# Designing a minibinder against an arginine repressor

The target is an arginine repressor from unclassified Gemmatimonadota, possibly a single domain of it.

Target sequence: MKAKRHAAILQLVRDHQIPNQERLRELLEKEGFEVTQATLSRDMRDLGLIKATADDGTHYYATQDDELLPAPQLAPLVPSLLLRSDSVGTFLVLRTPTGSASALAAALDHENWPEVIGSIAGDDTVLLICKNVPDRQKLARRIAELAGRGR

Starting binder: SPPPVLVVPLRIRRGGKVRHEPIRVRLPDDEADLEREARRAVDEIKELLREWFGLDDPEAFALFVEKMFSGGPTPRGRRAAELMVRIIREQ

Predicted complex (target, then binder):
Amino acid sequence: MKAKRHAAILQLVRDHQIPNQERLRELLEKEGFEVTQATLSRDMRDLGLIKATADDGTHYYATQDDELLPAPQLAPLVPSLLLRSDSVGTFLVLRTPTGSASALAAALDHENWPEVIGSIAGDDTVLLICKNVPDRQKLARRIAELAGRGR
Amino acid sequence: SPPPVLVVPLRIRRGGKVRHEPIRVRLPDDEADLEREARRAVDEIKELLREWFGLDDPEAFALFVEKMFSGGPTPRGRRAAELMVRIIREQ
């Protein structure tokens, strides 16, 4: 029961921007978990939930592994996080320090560049997928320009 | 006891859709069992790339494994990654 309740809390926090404990309790009730605010407060501490800040300045609950930070601007991140890039066909492969690939991918998502169909981020690598080689070449140029800009 | 598991967490995005899709590869001691796991993992990767991006190119699959699956810190994990690339290129 406690384990199922903890799993539900983690899922709800990942699926929603939950601004306060009462809202989390309401969502838990809809999932079939009746808890007091005291019990929920202990659960949240046990799970290590933190408050994160959305782009509009509002706060919401997140896990430390899944903390939702405002997407950082890509321009300052590229010189900081891009170790190297390789072009292979319609793919652009970006290497980052360990643990940084998701942050770079999120910043790229925020840019919504039309050359990028989608992306896959692992631990230290982002694979960017383009429709064709001309789009990949344009994407590679954009990334290279950002990599040179902060120098 | 159960074998170690290499877990490769992935964040995958296409359009407005984002998904976290960990790929898990079991690392048994026996080489034949490890090769079976490598083949299963290759099939999972092919289905993921086909589903999300319509990719059905062995070079795309090999690139994904070579760049995204370093095999982790252990020799067995690195061996699994090597088998996966070999399996892809034999097909």
């Amino acid at each position: 029961m406690k384990a199922k309740r903890h799993a539900a809390i983690l899922q709800l926090v990942r699926d929603h921007q939950i601004p306060n404990q009462e809202r989390l309790r309401e969502l838990l009730e809809k999932e079939g978990f009746e808890v007091t605010q005291a019990t929920l407060s202990r659960d949240m501490r046990d799970l290590g939930l933190i408050k994160a800040t959305a782009d509009d300045g509002t706060h919401y609950y997140a896990t430390q592994d899944d903390e939702l930070l405002p997407a950082p601007q890509l321009a300052p991140l590229v010189p900081s996080l891009l170790l190297r890039s390789d072009s292979v066909g319609t793919f652009l492969v970006l290497r980052t320090p360990t643990g940084s690939a998701s942050a770079l991918a999120a910043a790229l998502d925020h840019e919504n560049w039309p050359e990028v169909i989608g992306s896959i981020a692992g631990d230290d690598t982002v694979l960017l997928i383009c429709k064709n080689v001309p789009d990949r070449q344009k994407l590679a140029r954009r990334i290279a320009e950002l990599a040179g800009r902060g120098r | 006891s159960p074998p170690p598991v290499l877990v490769v967490p992935l964040r995958i995005r296409r359009g407005g859709k984002v998904r976290h899709e960990p790929i898990r590869v079991r690392l048994p001691d026996d080489e034949a069992d490890l090769e079976r796991e490598a083949r299963r993992a290759v099939d999972e990767i092919k289905e993921l790339l086909r589903e999300w991006f319509g990719l059905d190119d062995p070079e795309a699959f090999a690139l994904f494994v070579e760049k995204m699956f370093s095999g982790g810190p252990t020799p067995r994990g690195r061996r699994a990654a090597e088998l996966m690339v070999r399996i892809i290129r034999e097909q």

However plausible they look, the structures and binding effects described here are computed predictions, not measurements.

## The surface around target Phe91 and Ile120

Round 1 introduces L63M/F64H, and the variant ranks far lower than the starting design. In the binder's second helix, Leu63 originally rests against target Val88 and Phe91, and Phe64 against target Ile120. The variant cannot be placed reliably, so its contacts are unknown. A polar histidine may suit this nonpolar surface poorly, but its effect cannot be separated from that of the methionine.

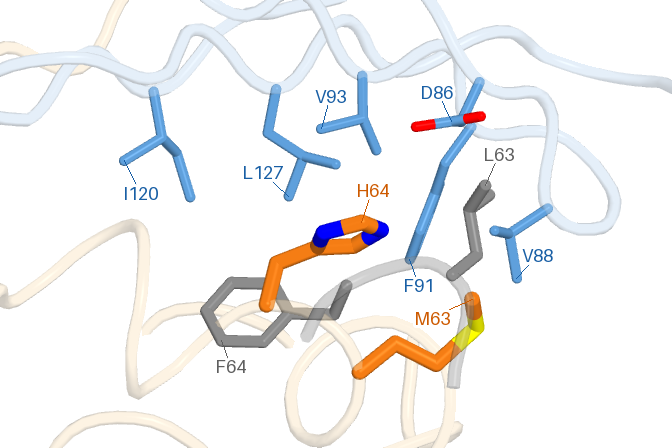
L63M/F64H near target Val88, Phe91 and Ile120, with old side chains in gray, new ones in orange and target residues in blue. Dashes in these pictures mark polar contacts in a single prediction; the description keeps to bonds found in a majority of the models.

In round 2, I12H/F53L is predicted to bind much more weakly than the start. Binder Ile12, on the first strand, normally meets target Ile120, while Phe53, on the first helix, covers target Gly118, Ile120 and Ile129. Again no dependable pose emerges. Added polarity and the loss of a broad ring could each spoil the fit around Ile120.

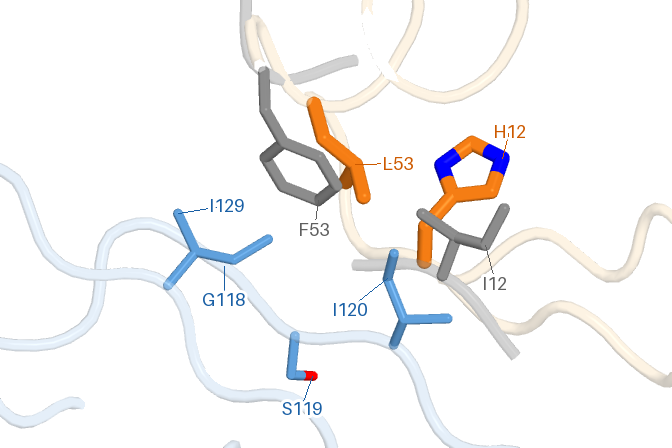
I12H/F53L, overlaid on the earlier pose, beside target Gly118, Ile120 and Ile129.

The calculation strongly disfavors L10F/L55E in round 3. On the binder's first strand, Phe10 reaches target Ile120 as leucine did, but Glu55, in a loop, gives up leucine's contact with target Phe91. Binder Phe53 also trades target Gly118 and Ile120 for Phe91, which binder Leu63 leaves. Either the larger ring or the new charge could be rearranging the hydrophobic packing.

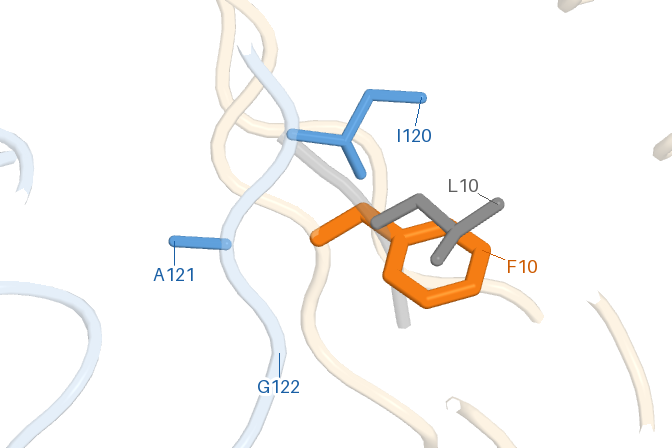
L10F beside target Ile120, Ala121 and Gly122.

Round 4 makes the single mutation M68F, which is predicted to bind more tightly and becomes the running best. Met68, on the binder's second helix, lies against target Ile120, Ala121 and Thr125. Phenylalanine keeps those neighbors and adds Gly122 and Leu127. Its flat, rigid ring probably covers this surface more completely than the flexible methionine chain.

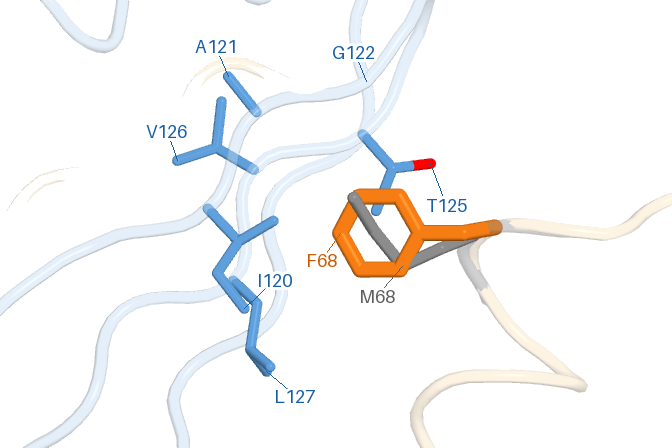
M68F among target Ile120, Ala121, Gly122, Thr125 and Leu127.

## The binder's strands and their surroundings

With V18A/P73E, round 5 ranks higher than the running best, and both mutations are carried forward. Neither binder position, 18 on the second strand or 73 in a loop, holds a stable contact before or after. Elsewhere, binder Arg13 settles against target Ala105 and Ala106, binder Arg11 and Arg13 lose their salt bridges to target Asp109, and binder Phe68 leaves target Ala121. These changes do not readily explain the gain.

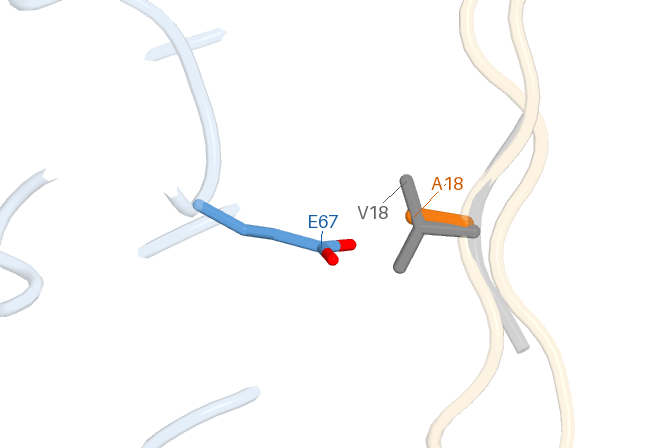
V18A shown with target Glu67.

Round 6 tries L10W/L49Q, and predicted binding is much weaker. Binder Trp10 still lies against target Ile120, whereas Gln49, on the first helix, loses the marginal contact that leucine had there. Binder Phe64 gains target Leu127, but binder Arg14 parts from target Ile117. The indole may be too bulky, or the glutamine too polar for the edge of a hydrophobic cluster.

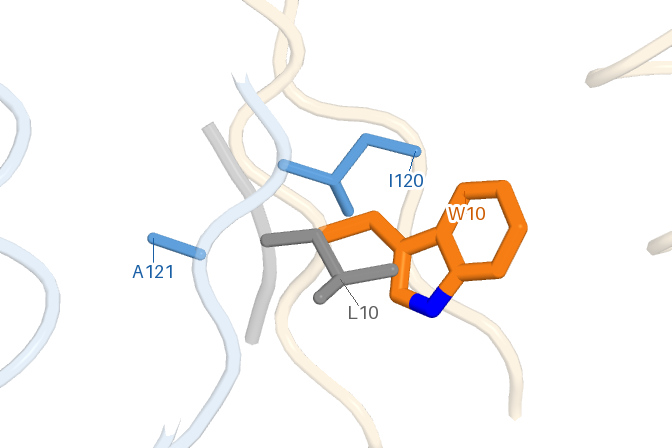
L10W near target Ile120 and Ala121, with the old binder overlaid on the new pose.

R13Y/F53E/F68W, in round 7, is far less likely to bind, by the model. Binder Tyr13 preserves arginine's contacts, including the backbone hydrogen bond to target Ser119. Glu53, however, no longer engages target Gly118, Ile120 or Ile129, and Trp68 keeps target Gly122 and Thr125 while losing Ile120 and Leu127. The binder shifts as a whole. Losing both phenylalanines from Ile120 is a plausible cause, though no mutation is isolated.

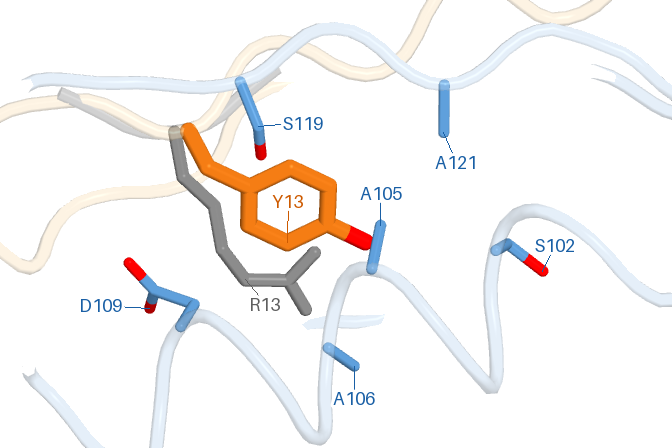
R13Y near target Ala105, Ala106, Asp109 and Ser119, with the old binder overlaid on the new pose.

Round 8 combines L10Y/A18L and ranks lower. Binder Tyr10 retains the contact with target Ile120, Leu18 grazes target Asp65 and Glu67, and binder Leu63 gains target Leu127. No lost contact accounts for the result. Phenylalanine, tryptophan and tyrosine at position 10 have now all appeared in disfavored variants, which suggests that a ring fits less well than leucine, although each comes with another mutation.

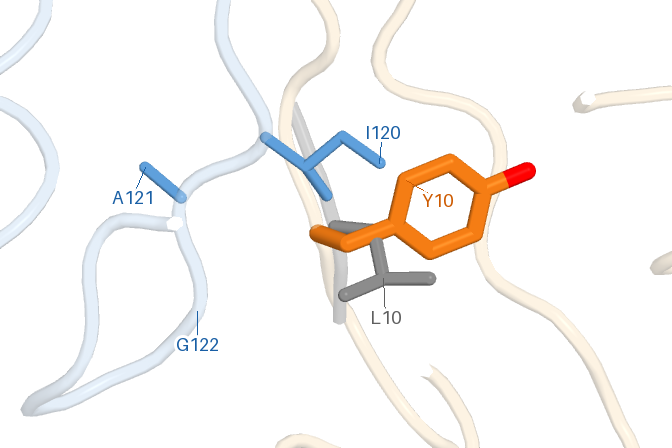
L10Y beside target Ile120, Ala121 and Gly122.

For L10A/F53Y/L63F in round 9, predicted binding is far weaker. In the running best, binder Leu10 and Phe53 converge on target Ile120, and Leu63 sits against target Val88 and Phe91. The variant has no trustworthy pose to compare. A cavity at position 10, a buried hydroxyl at 53 and crowding at 63 are all possible explanations.

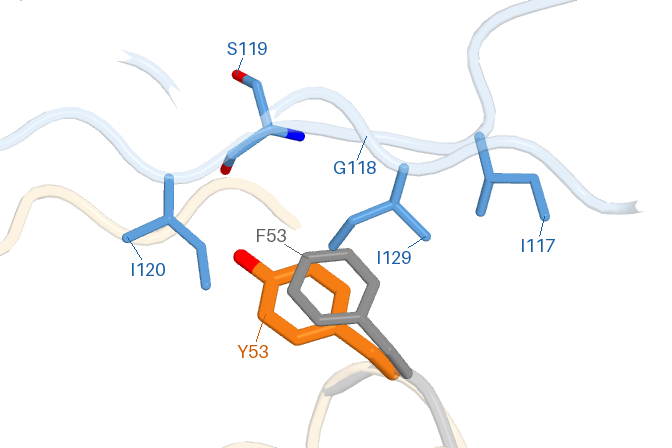
F53Y, overlaid on the earlier pose, near target Gly118, Ile120 and Ile129.

Round 10 brings R13S/P22V/E47R, which the calculation favors, so all three mutations join the running best. Binder Arg13 lay along target Ala105, Ala106 and Asp109. Serine instead forms a hydrogen bond to Asp109 and keeps the backbone bond to target Ser119. Binder Arg11 now rests on target Ser102 and Ala106 and recovers its salt bridge to Asp109, perhaps because the smaller neighbor leaves it room. Binder positions 22, on the second strand, and 47, on the first helix, make no lasting target contact in either form, but may contribute indirectly.

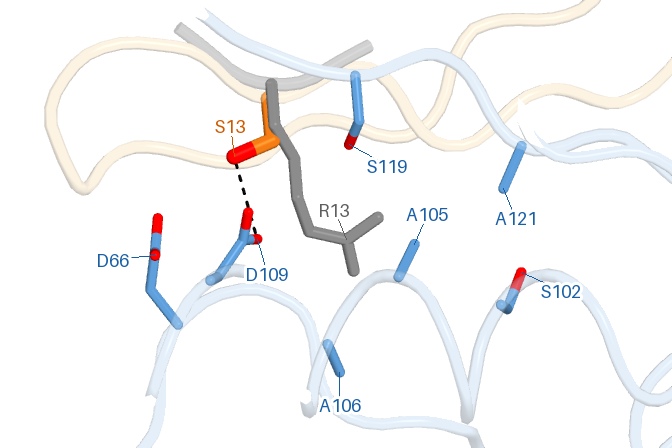
R13S among target Ser102, Ala105, Ala106, Asp109 and Ser119.

## The loops and the rim of the interface

In round 11, A18V/L55I ranks about the same, and the running best is retained. Ile55 lies against target Phe91 just as leucine does, suggesting that either aliphatic side chain can serve this binder loop. Binder Val18 adds a glancing contact with target Glu67 to alanine's faint one with Asp109, and binder Phe68 regains target Ala121.

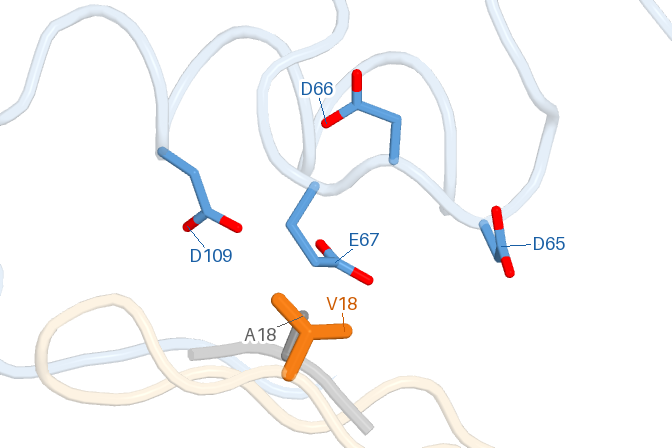
A18V near target Asp65, Asp66, Glu67 and Asp109.

R11G/F53W/K67R is predicted to bind much more weakly in round 12. Binder Gly11 keeps the backbone hydrogen bond to target Ala121 but loses arginine's packing against Ser102 and Ala106 and its salt bridge to Asp109. Binder Trp53 meets the same residues as phenylalanine, and Arg67, on the second helix, stays on target Val93 while adding a salt bridge to target Asp86. Binder Arg14 leaves target Ile117. Removing the Arg11 side chain, loosening the strand with glycine or crowding position 53 may outweigh the new charge pair.

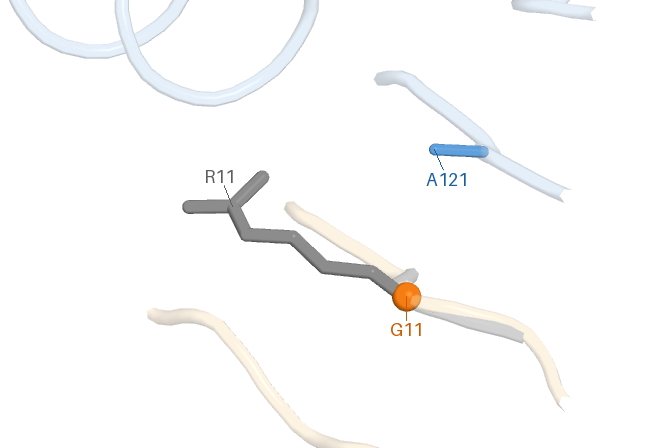
R11G opposite target Ala121, with the old binder overlaid on the new pose.

Round 13 tests G16Y/A18K/H20Y, which leaves predicted binding essentially unchanged and is not kept. Of these binder positions, only 18 previously brushed the target, at Asp109. Now Tyr16, in a loop, skims target Asn112. On the second strand, Lys18 just reaches target Arg14, Asp66 and Asp109, and Tyr20 target Asp65. Such peripheral contacts seem too slight to matter.

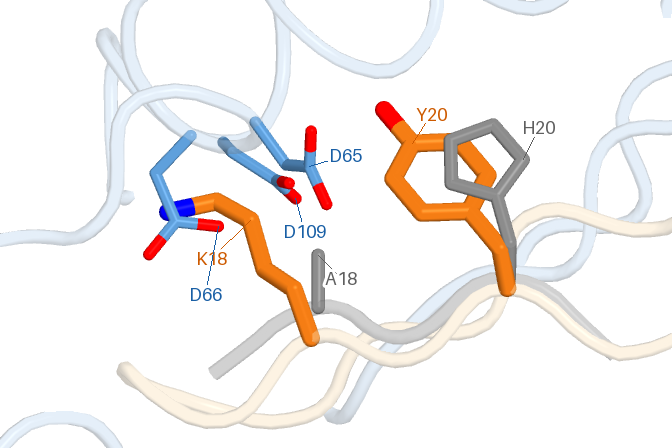
A18K/H20Y near target Asp65, Asp66 and Asp109, with the old binder overlaid on the new pose.

## The helical face and its connecting loop

F64K, the sole mutation of round 14, ranks far lower. Binder Phe64 sits on target Ile120, whereas lysine turns to target Val93. Binder Leu63 also loses target Phe91, and a new backbone hydrogen bond from binder Gly15 to target Ile117 does not compensate. The site appears to need a hydrophobic side chain, a reading that also fits the histidine of round 1.

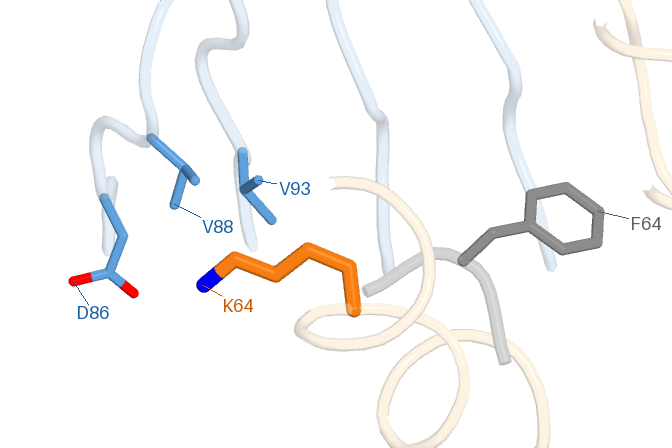
F64K near target Asp86, Val88 and Val93, with the old binder overlaid on the new pose.

Round 15 makes L55G, and by the model the design is much less likely to bind. Glycine has no side chain to replace leucine against target Phe91. Binder Ser13 gains a hydrogen bond to target Ser119 and binder Phe68 reaches target Ala121, without offsetting the loss. Together with the glutamate and isoleucine variants, this points to a need for nonpolar bulk at position 55, though glycine may also loosen the loop.

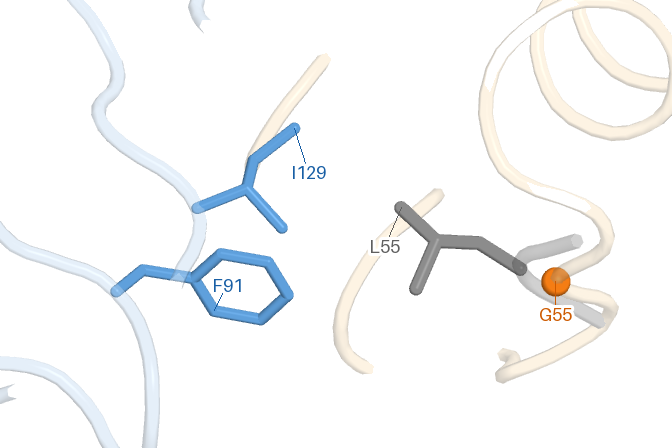
L55G beside target Phe91 and Ile129.

In round 16, P9R/F68D is strongly disfavored by the calculation. Arg9, on the binder's first strand, only skirts target Ala121 and Gly122, as proline did, and now Asp123. Binder Asp68 forms hydrogen bonds to the backbone of target Asp123, Asp124 and Thr125, but abandons Ile120 and Leu127 and sits near the negative charge of Asp124. The pose moves, and although new contacts form, binder Leu10, Leu63 and Lys67 lose target Ile120, Phe91 and Val93, respectively. The added hydrogen bonds probably cannot repay the lost hydrophobic burial and the charge repulsion.

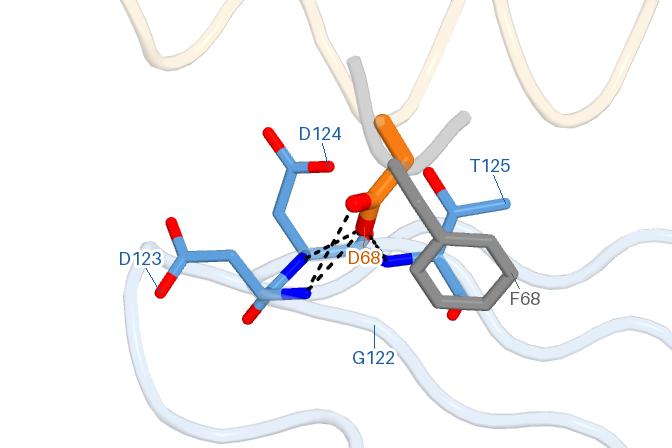
F68D at target Gly122, Asp123, Asp124 and Thr125, with the old binder overlaid on the new pose.

With F53A in round 17, predicted binding is far weaker. Where the binder's ring spanned target Gly118, Ile120 and Ile129, alanine scarcely reaches Ile129. Binder Leu10 also comes away from target Ile120, and binder Arg14 from target Ile117. Since this mutation stands alone, it implicates Phe53 directly, and the ring probably both covers the target and supports neighboring contacts.

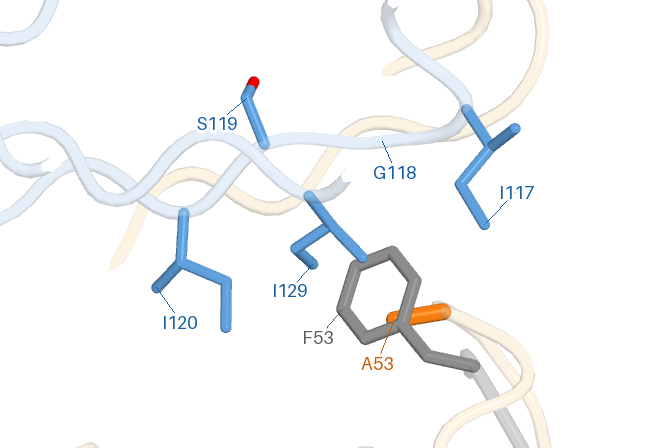
F53A near target Ile117, Gly118, Ile120 and Ile129.

## The interface as a whole

The best design is that of round 10, which carries R13S/V18A/P22V/E47R/M68F/P73E. It ranks far higher than the start, and its interface is predicted with confidence.

Final binder: SPPPVLVVPLRISRGGKARHEVIRVRLPDDEADLEREARRAVDEIKRLLREWFGLDDPEAFALFVEKFFSGGETPRGRRAAELMVRIIREQ

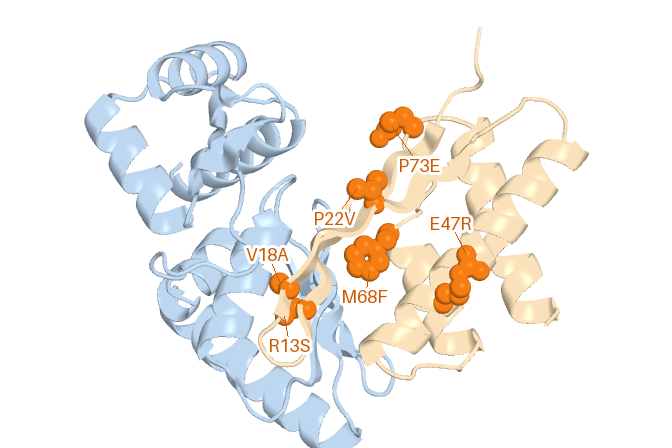
The final complex, with the target in pale blue, the binder in pale orange and the side chains that differ from the start as orange spheres.

The predictions favor a binder that surrounds target Ile120 with hydrophobic side chains: aliphatic Leu10 and Ile12 from the strand, and Phe53, Phe64 and Phe68 from the helices. Single mutations support each of these phenylalanines. Alongside, binder Leu55, Ala60 and Leu63 cover target Phe91, and binder Lys67 lies on target Val93. Leucine or isoleucine appears suitable at position 55.

The favored designs also pair their first strand with the target's, through backbone hydrogen bonds from binder positions 11 and 13 to target Ala121 and Ser119. The highest-ranked arrangement has a long, positive Arg11 and a small, polar Ser13, both engaging target Asp109.

The changes to avoid, by the model, are truncating binder positions 53 and 55 and placing charge in the hydrophobic cluster, even where new hydrogen bonds result. Rings at position 10, tryptophan at 53 or 68 and glycine at 11 are also suspect, though they appear only alongside other mutations. Adding light contacts at binder positions 16, 18 and 20 brings no predicted benefit.